Mutating a minibinder against a DUF1799 domain-containing protein

The surface that the binder covers on this DUF1799 domain-containing protein has two parts. One is an exposed strand whose backbone can pair with another strand. The other is a neighbouring helical face, with hydrophobic side chains in the middle and polar ones around the rim. The 63-residue starting binder lays a short strand along the first and its third helix across the second.

Target sequence: MYWTAPGQKELDNWGLTMADVMPAAVEMWPDNVLIQRVFRTLQTQWVLGGTGKPTGLNYASLSFVMRRCGVPRKDMDDVFDGIQVMEAAALDQMYKG

Starting binder: NPKPPVKFDAPSPKVVKKVESRFSDEELEVLKNLPQMPDKKAQRVNLRYIARLIIEGAKLLAQ

Folding the sequences together gives this model.
């Protein structure tokens, strides 16, 4: 028995069914799964600028989040690097796209 | 050896199309046919893709 539950709360908020969003499944490289998990966890801890707008992720808690997500020590540099890549793309998408 | 690709749920086809407009045709080929060999360049293309999907989906939800 298994299913993904993360869409139900969002669907309720949108007034949509799962069918409205299901055709958009995309592929992710397996090595990125852990990086993406860390990134999503960090998104609740944005550093806000003087205007209240996000300026970047809170790196002070990064070691804690990596350990909680199960990142092996040998992979921490790669995950850190990947977080910076994702942060830059995210900020660009927020402001220019 | 590389593992098979993992499914990632994007909020809608419209979000996917908008995000994909930020990538070159060459990058889109990488995203559609994820290589079996590890390549940091391809990994980063896929990472940027996933990050933009997360953000663009959040914009749609927040309107």
């Amino acid at each position: 028995m298994y299913w993904t539950a993360p869409g139900q709360k969002e669907l309720d908020n949108w007034g949509l069914t799962m069918a409205d969003v299901m055709p958009a499944a995309v592929e992710m490289w397996p090595d990125n799964v852990l990086i993406q998990r860390v990134f999503r966890t960090l998104q609740t801890q944005w550093v806000l600028g003087g205007t209240g707008k996000p300026t970047g992720l809170n790196y002070a808690s990064l070691s804690f989040v990596m350990r909680r997500c199960g990142v092996p020590r040998k992979d921490m540099d790669d995950v850190f690097d990947g977080i910076q890549v994702m942060e830059a793309a995210a900020l660009d998408q927020m402001y220019k796209g | 050896n590389p593992k098979p690709p993992v499914k990632f749920d994007a909020p809608s086809p419209k979000v996917v199309k908008k995000v994909e407009s930020r990538f070159s045709d060459e990058e889109l080929e990488v995203l559609k046919n994820l290589p079996q060999m590890p390549d940091k360049k391809a990994q980063r293309v896929n990472l940027r893709y996933i990050a933009r999907l997360i953000i663009e989906g959040a914009k749609l939800l927040a309107q």

All structures, and every verdict on binding, come from computation rather than measurement. Each variant mutates the incumbent, the best binder so far, and its mutations carry forward only if it does better.

Good or bad for binding: Pro13→Phe/Leu47→Gln/Leu53→Ile/Leu61→Phe?

Prediction: Neither good nor bad. Binder Gln47 gives up leucine's contacts with target Gly82 and Val85 but hydrogen-bonds to Asn32, while binder Ile53 loses target Val26. Binder Phe13, which unlike proline has a backbone NH, forms backbone bonds with target Ala19 and Met22. Gains and losses may cancel, and the starting design remains the incumbent.

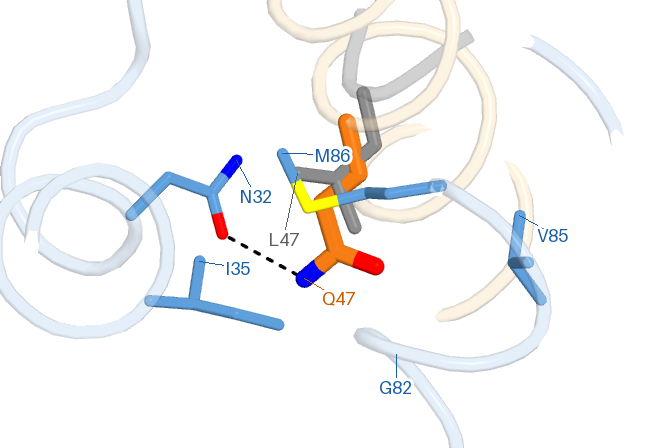
Leu47→Gln near target Asn32, Ile35 and Met86, with the old side chain gray, the new one orange and target residues blue. Throughout, dashed lines are the polar contacts of just the one model drawn; the text goes by what most predictions agree on, which may be fewer bonds.

Which direction does binding move with Val6→Ile/Arg44→Glu/Asn46→Gln/Arg52→Ala?

Prediction: Nowhere; it stays about flat. Binder Gln46 keeps asparagine's hydrogen bonds to target Glu27, Trp29 and Asn32, and its longer side chain also rests against Trp29. Binder Glu44 still touches target Val85 despite the reversed charge. Binder Ala52 loses the salt bridge to target Asp92, which seems dispensable in this combination.

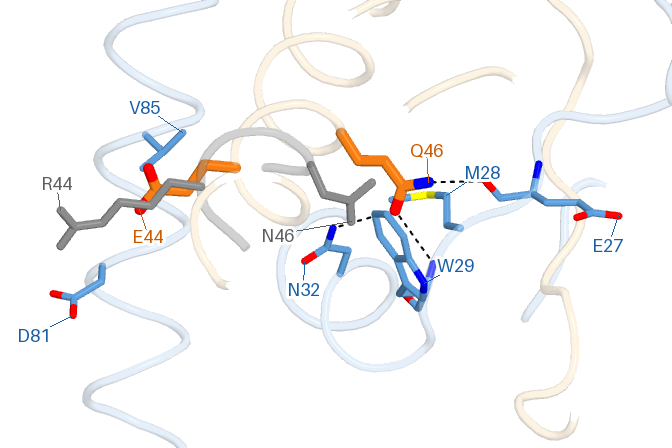
Asn46→Gln and Arg44→Glu with target Glu27, Trp29, Asn32 and Val85.

Is binding impaired by Phe8→Ile/Arg48→Tyr/Lys59→Gln?

Prediction: Yes, impaired. Binder Ile8 keeps the backbone pairing with target Val26 but no longer reaches Gln36 as the aromatic ring does. Binder Tyr48 loses target Val85, and binder Gln59 lacks lysine's hydrogen bond to the backbone of target Gln93. Any of these losses could contribute.

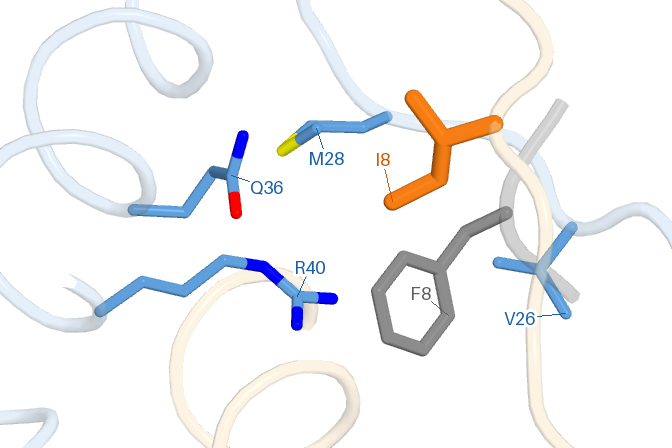
Phe8→Ile with target Val26, Met28, Gln36 and Arg40.

Does the Val6→Ala/Lys40→Gln/Ile55→Phe variant represent an improvement in binding?

Prediction: No, a regression. Binder Ala6 keeps its backbone bond to target Met28, but its lone methyl group leaves Pro30 and Val33 untouched. Neutral Gln40 on the binder forfeits the salt bridge to target Asp78, and binder Phe55 loses target Ala90. The cost may be spread over all three sites.

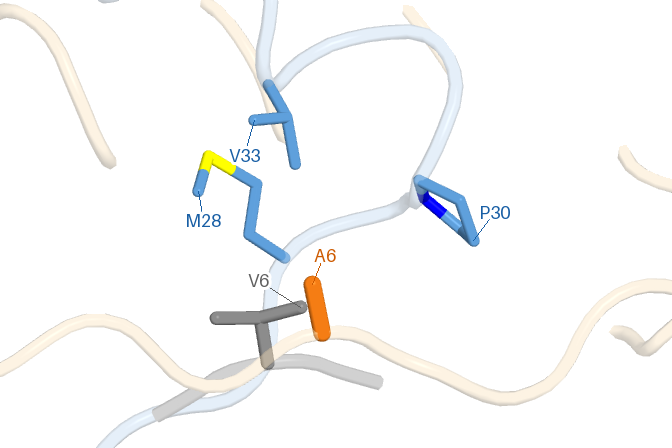
Val6→Ala with target Met28, Pro30 and Val33.

Good or bad for binding: Asp39→Trp/Ala42→Leu/Ala51→Phe/Lys59→Thr?

Prediction: Very bad. No reliable bound structure emerges, so only the old contacts offer clues. Binder Ala51 sits against target Met86, where a phenyl ring may not fit, and threonine is probably too short to replace binder Lys59 in its bond to target Gln93. Binder positions 39 and 42 have little contact to lose.

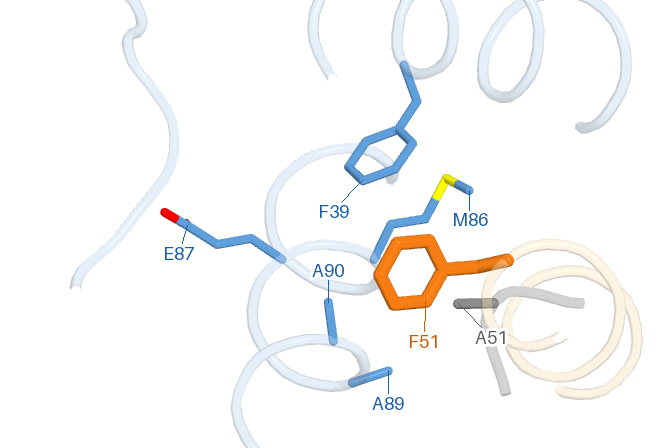
Ala51→Phe with target Phe39, Met86 and Ala90.

Which direction does binding move with Val6→Trp/Lys7→Phe/Leu47→His/Leu61→Tyr?

Prediction: Sharply downward. The binder cannot be placed with confidence. In the incumbent, Leu47 nestles among target Asn32, Ile35, Gly82, Val85 and Met86, a pocket that may accept flexible glutamine more readily than a rigid histidine ring. Two new aromatics on the binder strand could also disturb its pairing.

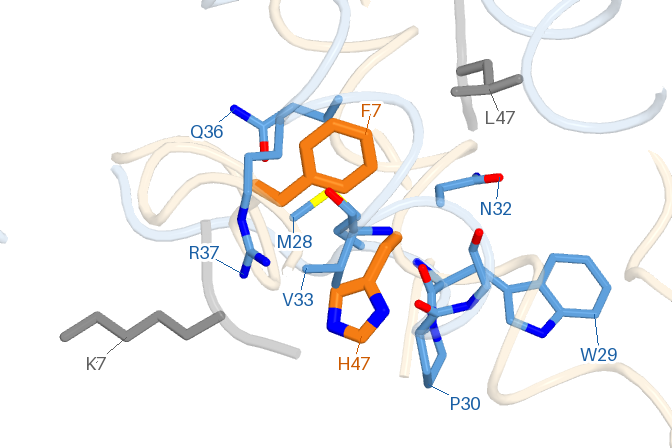
Leu47→His and Lys7→Phe, with the variant laid onto the earlier design's pose, near target Met28, Trp29, Asn32 and Val33.

Is binding impaired by Pro11→Ile/Arg44→Val/Leu61→Tyr?

Prediction: No, it is preserved. Binder Ile11 takes over from its neighbour Ala10 in bonding to the backbone of target Ala24, and also touches target Val26. Binder Val44 only grazes target Val85, and the salt bridge to target Asp78 disappears. The contacts appear to be reshuffled without net gain.

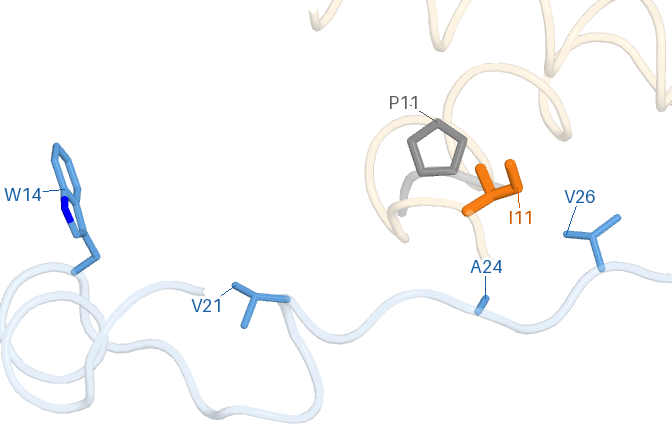
Pro11→Ile with target Trp14, Val21, Ala24 and Val26.

Does the Arg44→His/Ile50→Val/Ile54→Asp variant represent an improvement in binding?

Prediction: No; binding is neither better nor worse. Binder His44 stays on target Val85, while the smaller Val50 loses target Met86. Binder Asp54 trades packing against target Phe39 and Arg40 for a salt bridge to that arginine and a hydrogen bond to target Gln36. These polar partners probably make the new charge tolerable.

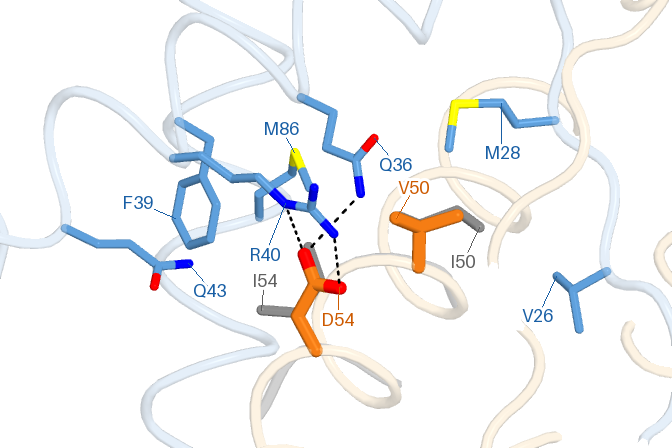
Ile50→Val and Ile54→Asp with target Gln36, Phe39, Arg40 and Met86.

Good or bad for binding: Phe8→Ile/Ser12→Phe/Arg52→Trp/Lys59→Ile?

Prediction: Bad. Binder Ile8 again misses target Gln36, and the binder's Phe12 and Ile59 find no lasting partner. Binder Trp52 bonds to the backbone of target Ala89 but cannot keep the salt bridge to Asp92. This second setback involving binder positions 8 and 59 suggests that at least one of them matters.

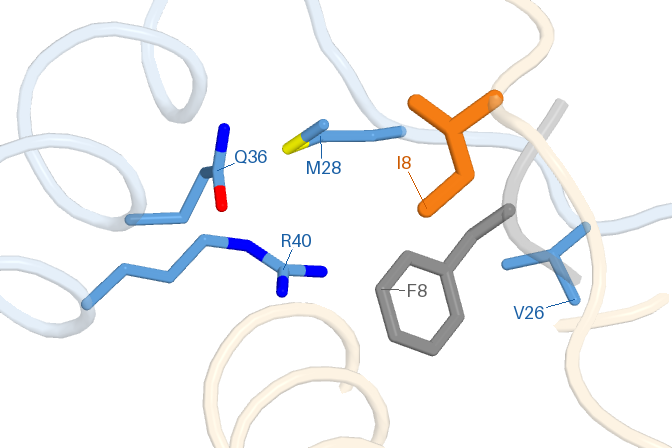
Phe8→Ile beside target Val26, Met28 and Gln36.

Which direction does binding move with Ala10→Leu/Arg44→Met/Ile55→Gln/Glu56→Ala?

Prediction: Downward. The binder shifts, and its strand loses backbone bonds to target Ala24, Val26 and Met28. Binder Gln55 gains a hydrogen bond to target Gln43 but puts a polar group beside target Ala90 and Met94, while binder Ala56 drops the bond to target Gln93. The unpaired strand is a plausible cause, though which mutation loosens it is unclear.

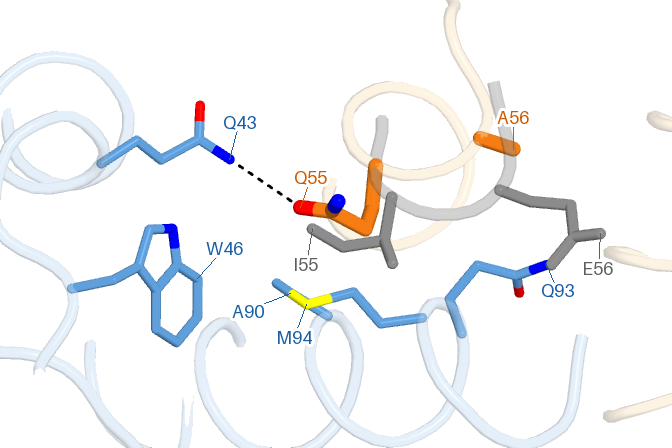
Ile55→Gln and Glu56→Ala, with the old binder laid onto the new pose, near target Gln43, Ala90, Gln93 and Met94.

Is binding impaired by Ala10→Val/Pro13→Lys/Val16→Ile?

Prediction: Not at all; it is enhanced. Binder Val10 keeps the backbone bond to target Ala24 and now leans on target Val26, which binder Ile16 touches as valine did. Binder Lys13 only brushes the target. Valine's preference for strands and the added hydrophobic cover may help, although no mutation is tested alone. All three carry forward in the new incumbent.

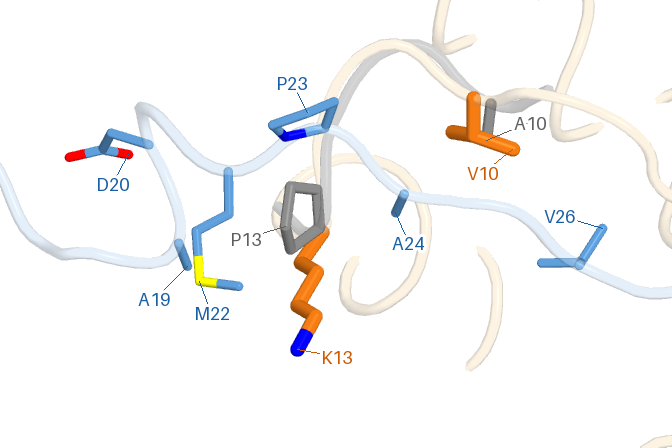
Ala10→Val and Pro13→Lys with target Ala19, Met22, Ala24 and Val26.

Does the Pro4→Glu/Ser12→Val/Ala51→Tyr/Lys59→Arg variant represent an improvement in binding?

Prediction: No, a large regression. The modelled complex is too uncertain to show new contacts. Binder Pro4 and Ser12 are peripheral, whereas binder Ala51 faces target Met86. A second poor result with a ring there suggests crowding, though both variants also replace binder Lys59, a partner of target Gln93.

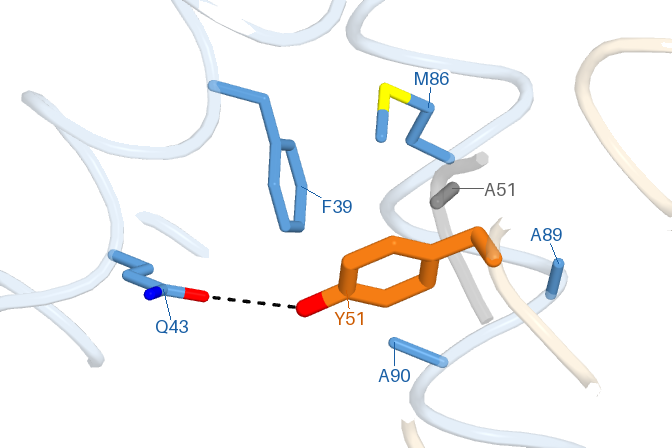
Ala51→Tyr with target Phe39, Gln43, Met86 and Ala90.

Good or bad for binding: Gln43→Lys/Ile50→Leu/Ala58→Glu?

Prediction: Neither good nor bad. Binder Lys43 exchanges a side-chain hydrogen bond to target Asn32 for a salt bridge to Asp31. Binder Leu50 stays against target Met28, and binder Glu58 bonds to the target's own Gln43. Such polar pairs may earn little because they must compete with water.

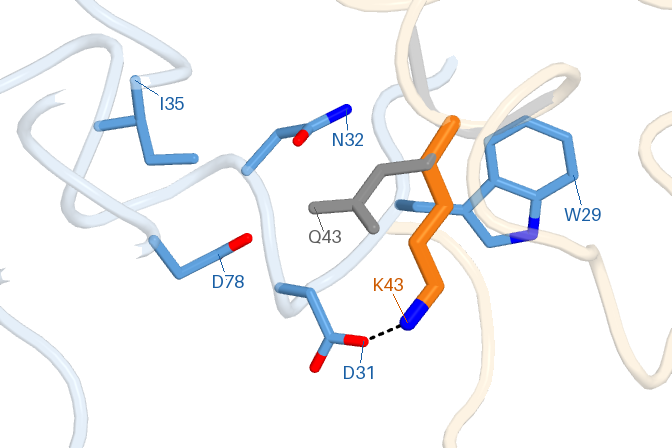
Gln43→Lys with target Trp29, Asp31 and Asn32.

Which direction does binding move with Val6→Leu/Lys13→Ala/Lys14→Arg/Arg44→Met?

Prediction: Nowhere; it stays about level. Binder Leu6 keeps target Pro30 but loses Val33, and binder Met44 remains on target Val85. The binder's Ala13 and Arg14 add backbone bonds to target Met22 and Ala19, and the arginine forms a salt bridge with target Asp20. The contacts do not explain why these additions bring no gain.

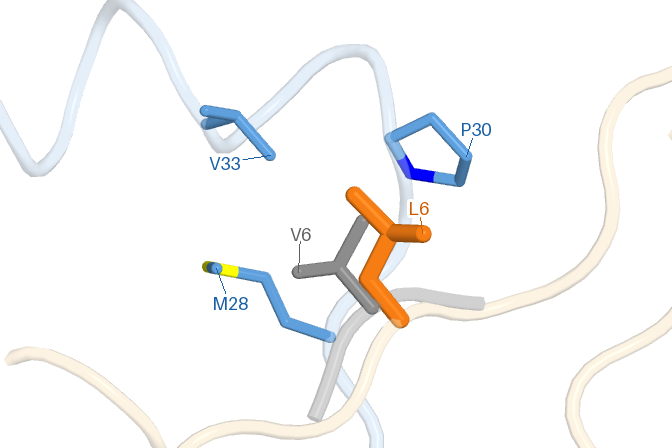
Val6→Leu with target Met28, Pro30 and Val33.

Is binding impaired by Lys7→His/Leu34→Val/Ile55→Asn?

Prediction: Yes, severely. Binder His7 still touches target Ala25, binder position 34 switches from target Glu27 to Trp29, and binder Asn55 retains target Ala90, Gln93 and Met94. These modest changes do not account for so large a drop. One possibility is the cost of burying asparagine's amide on a largely hydrophobic patch.

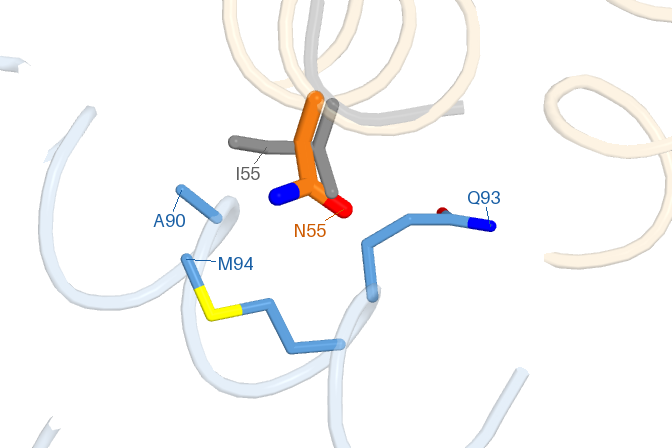
Ile55→Asn with target Ala90, Gln93 and Met94.

Does the Ser12→Ala/Lys14→Leu/Ala42→His/Asn46→Gln variant represent an improvement in binding?

Prediction: Yes, an improvement. The binder's His42 and Gln46 both settle against target Trp29, with the hydrogen bonds of position 46 intact. Binder Ala12 meets target Trp3 and Val21, while target Asp20 gains backbone bonds to binder Lys13 and Leu14 and a salt bridge to binder Lys17. Either region could supply the benefit, and Asn46→Gln has already appeared in a neutral variant. All four mutations join the incumbent.

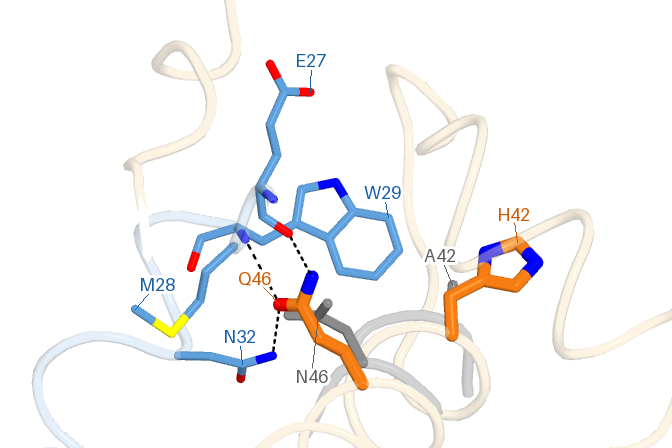
Asn46→Gln and Ala42→His with target Glu27, Met28, Trp29 and Asn32.

Good or bad for binding: Ala12→Lys/Pro38→Leu/Gln46→Ile/Arg48→Ile?

Prediction: Very bad. Binder Ile46 has no amide to bond with target Glu27, Trp29 and Asn32. Binder Leu38 hardly reaches target Trp29, and binder Ile48 loses target Val85. The whole binder shifts, bringing its Lys12 against target Trp14 and Thr17 and breaking the backbone bond to target Met28. The lost amide is a likely contributor.

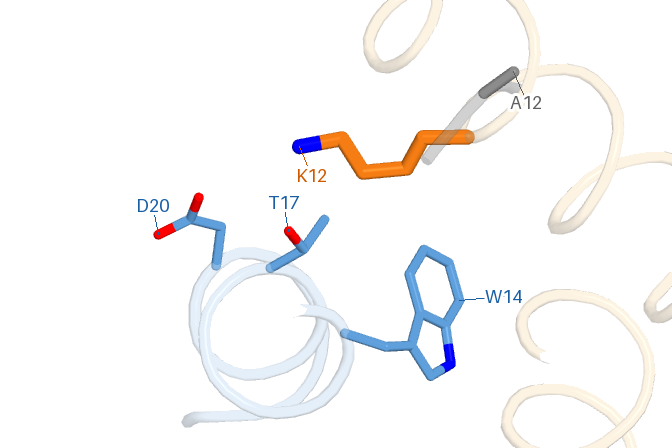
Ala12→Lys, with the old binder laid onto the new pose, near target Trp14, Thr17 and Asp20.

The best design overall carries Ala10→Val/Ser12→Ala/Pro13→Lys/Lys14→Leu/Val16→Ile/Ala42→His/Asn46→Gln. It is predicted to bind far better than the start, and its interface is modelled with confidence.

Final binder: NPKPPVKFDVPAKLVIKKVESRFSDEELEVLKNLPQMPDKKHQRVQLRYIARLIIEGAKLLAQ

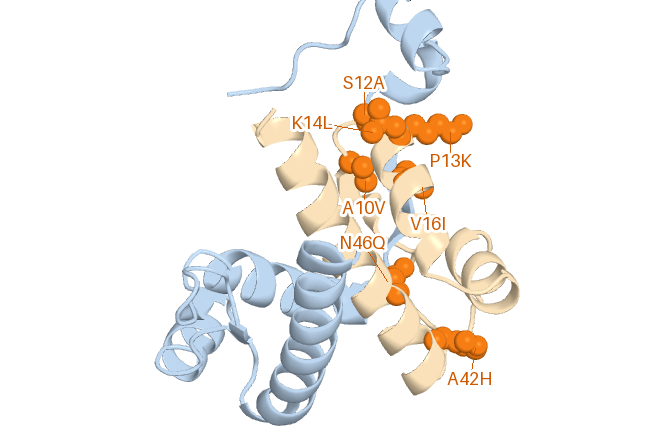
The final complex, with the target pale blue, the binder pale orange and the side chains that differ from the start as orange spheres.

What does this target want from a binder? Since the mutations come in groups, preferences at single positions are inferences. The predictions favor a binder strand whose Val6, Phe8 and Val10 pair with target Met28, Val26 and Ala24, followed by a small residue at 12 and a backbone that reaches target Asp20. They also favor an amide at binder position 46 and packing around target Trp29, as binder Pro38, His42 and Gln46 provide.

Along the binder's third helix, the predictions favor Leu47 in the pocket by target Ile35 and Met86, a small Ala51, an aliphatic Ile55 against target Ala90 and Met94, and Lys59 reaching the backbone of target Gln93. Binder position 44 accepts varied chemistry, 50 accepts other aliphatics, and 54 can be hydrophobic or acidic. The changes to avoid in the binder are those that accompany weaker predicted binding: rings at 47 or 51, polar or aromatic replacements at 55, smaller side chains at 6 or 8, replacement of Arg48 or Lys59, and loss of the amide at 46.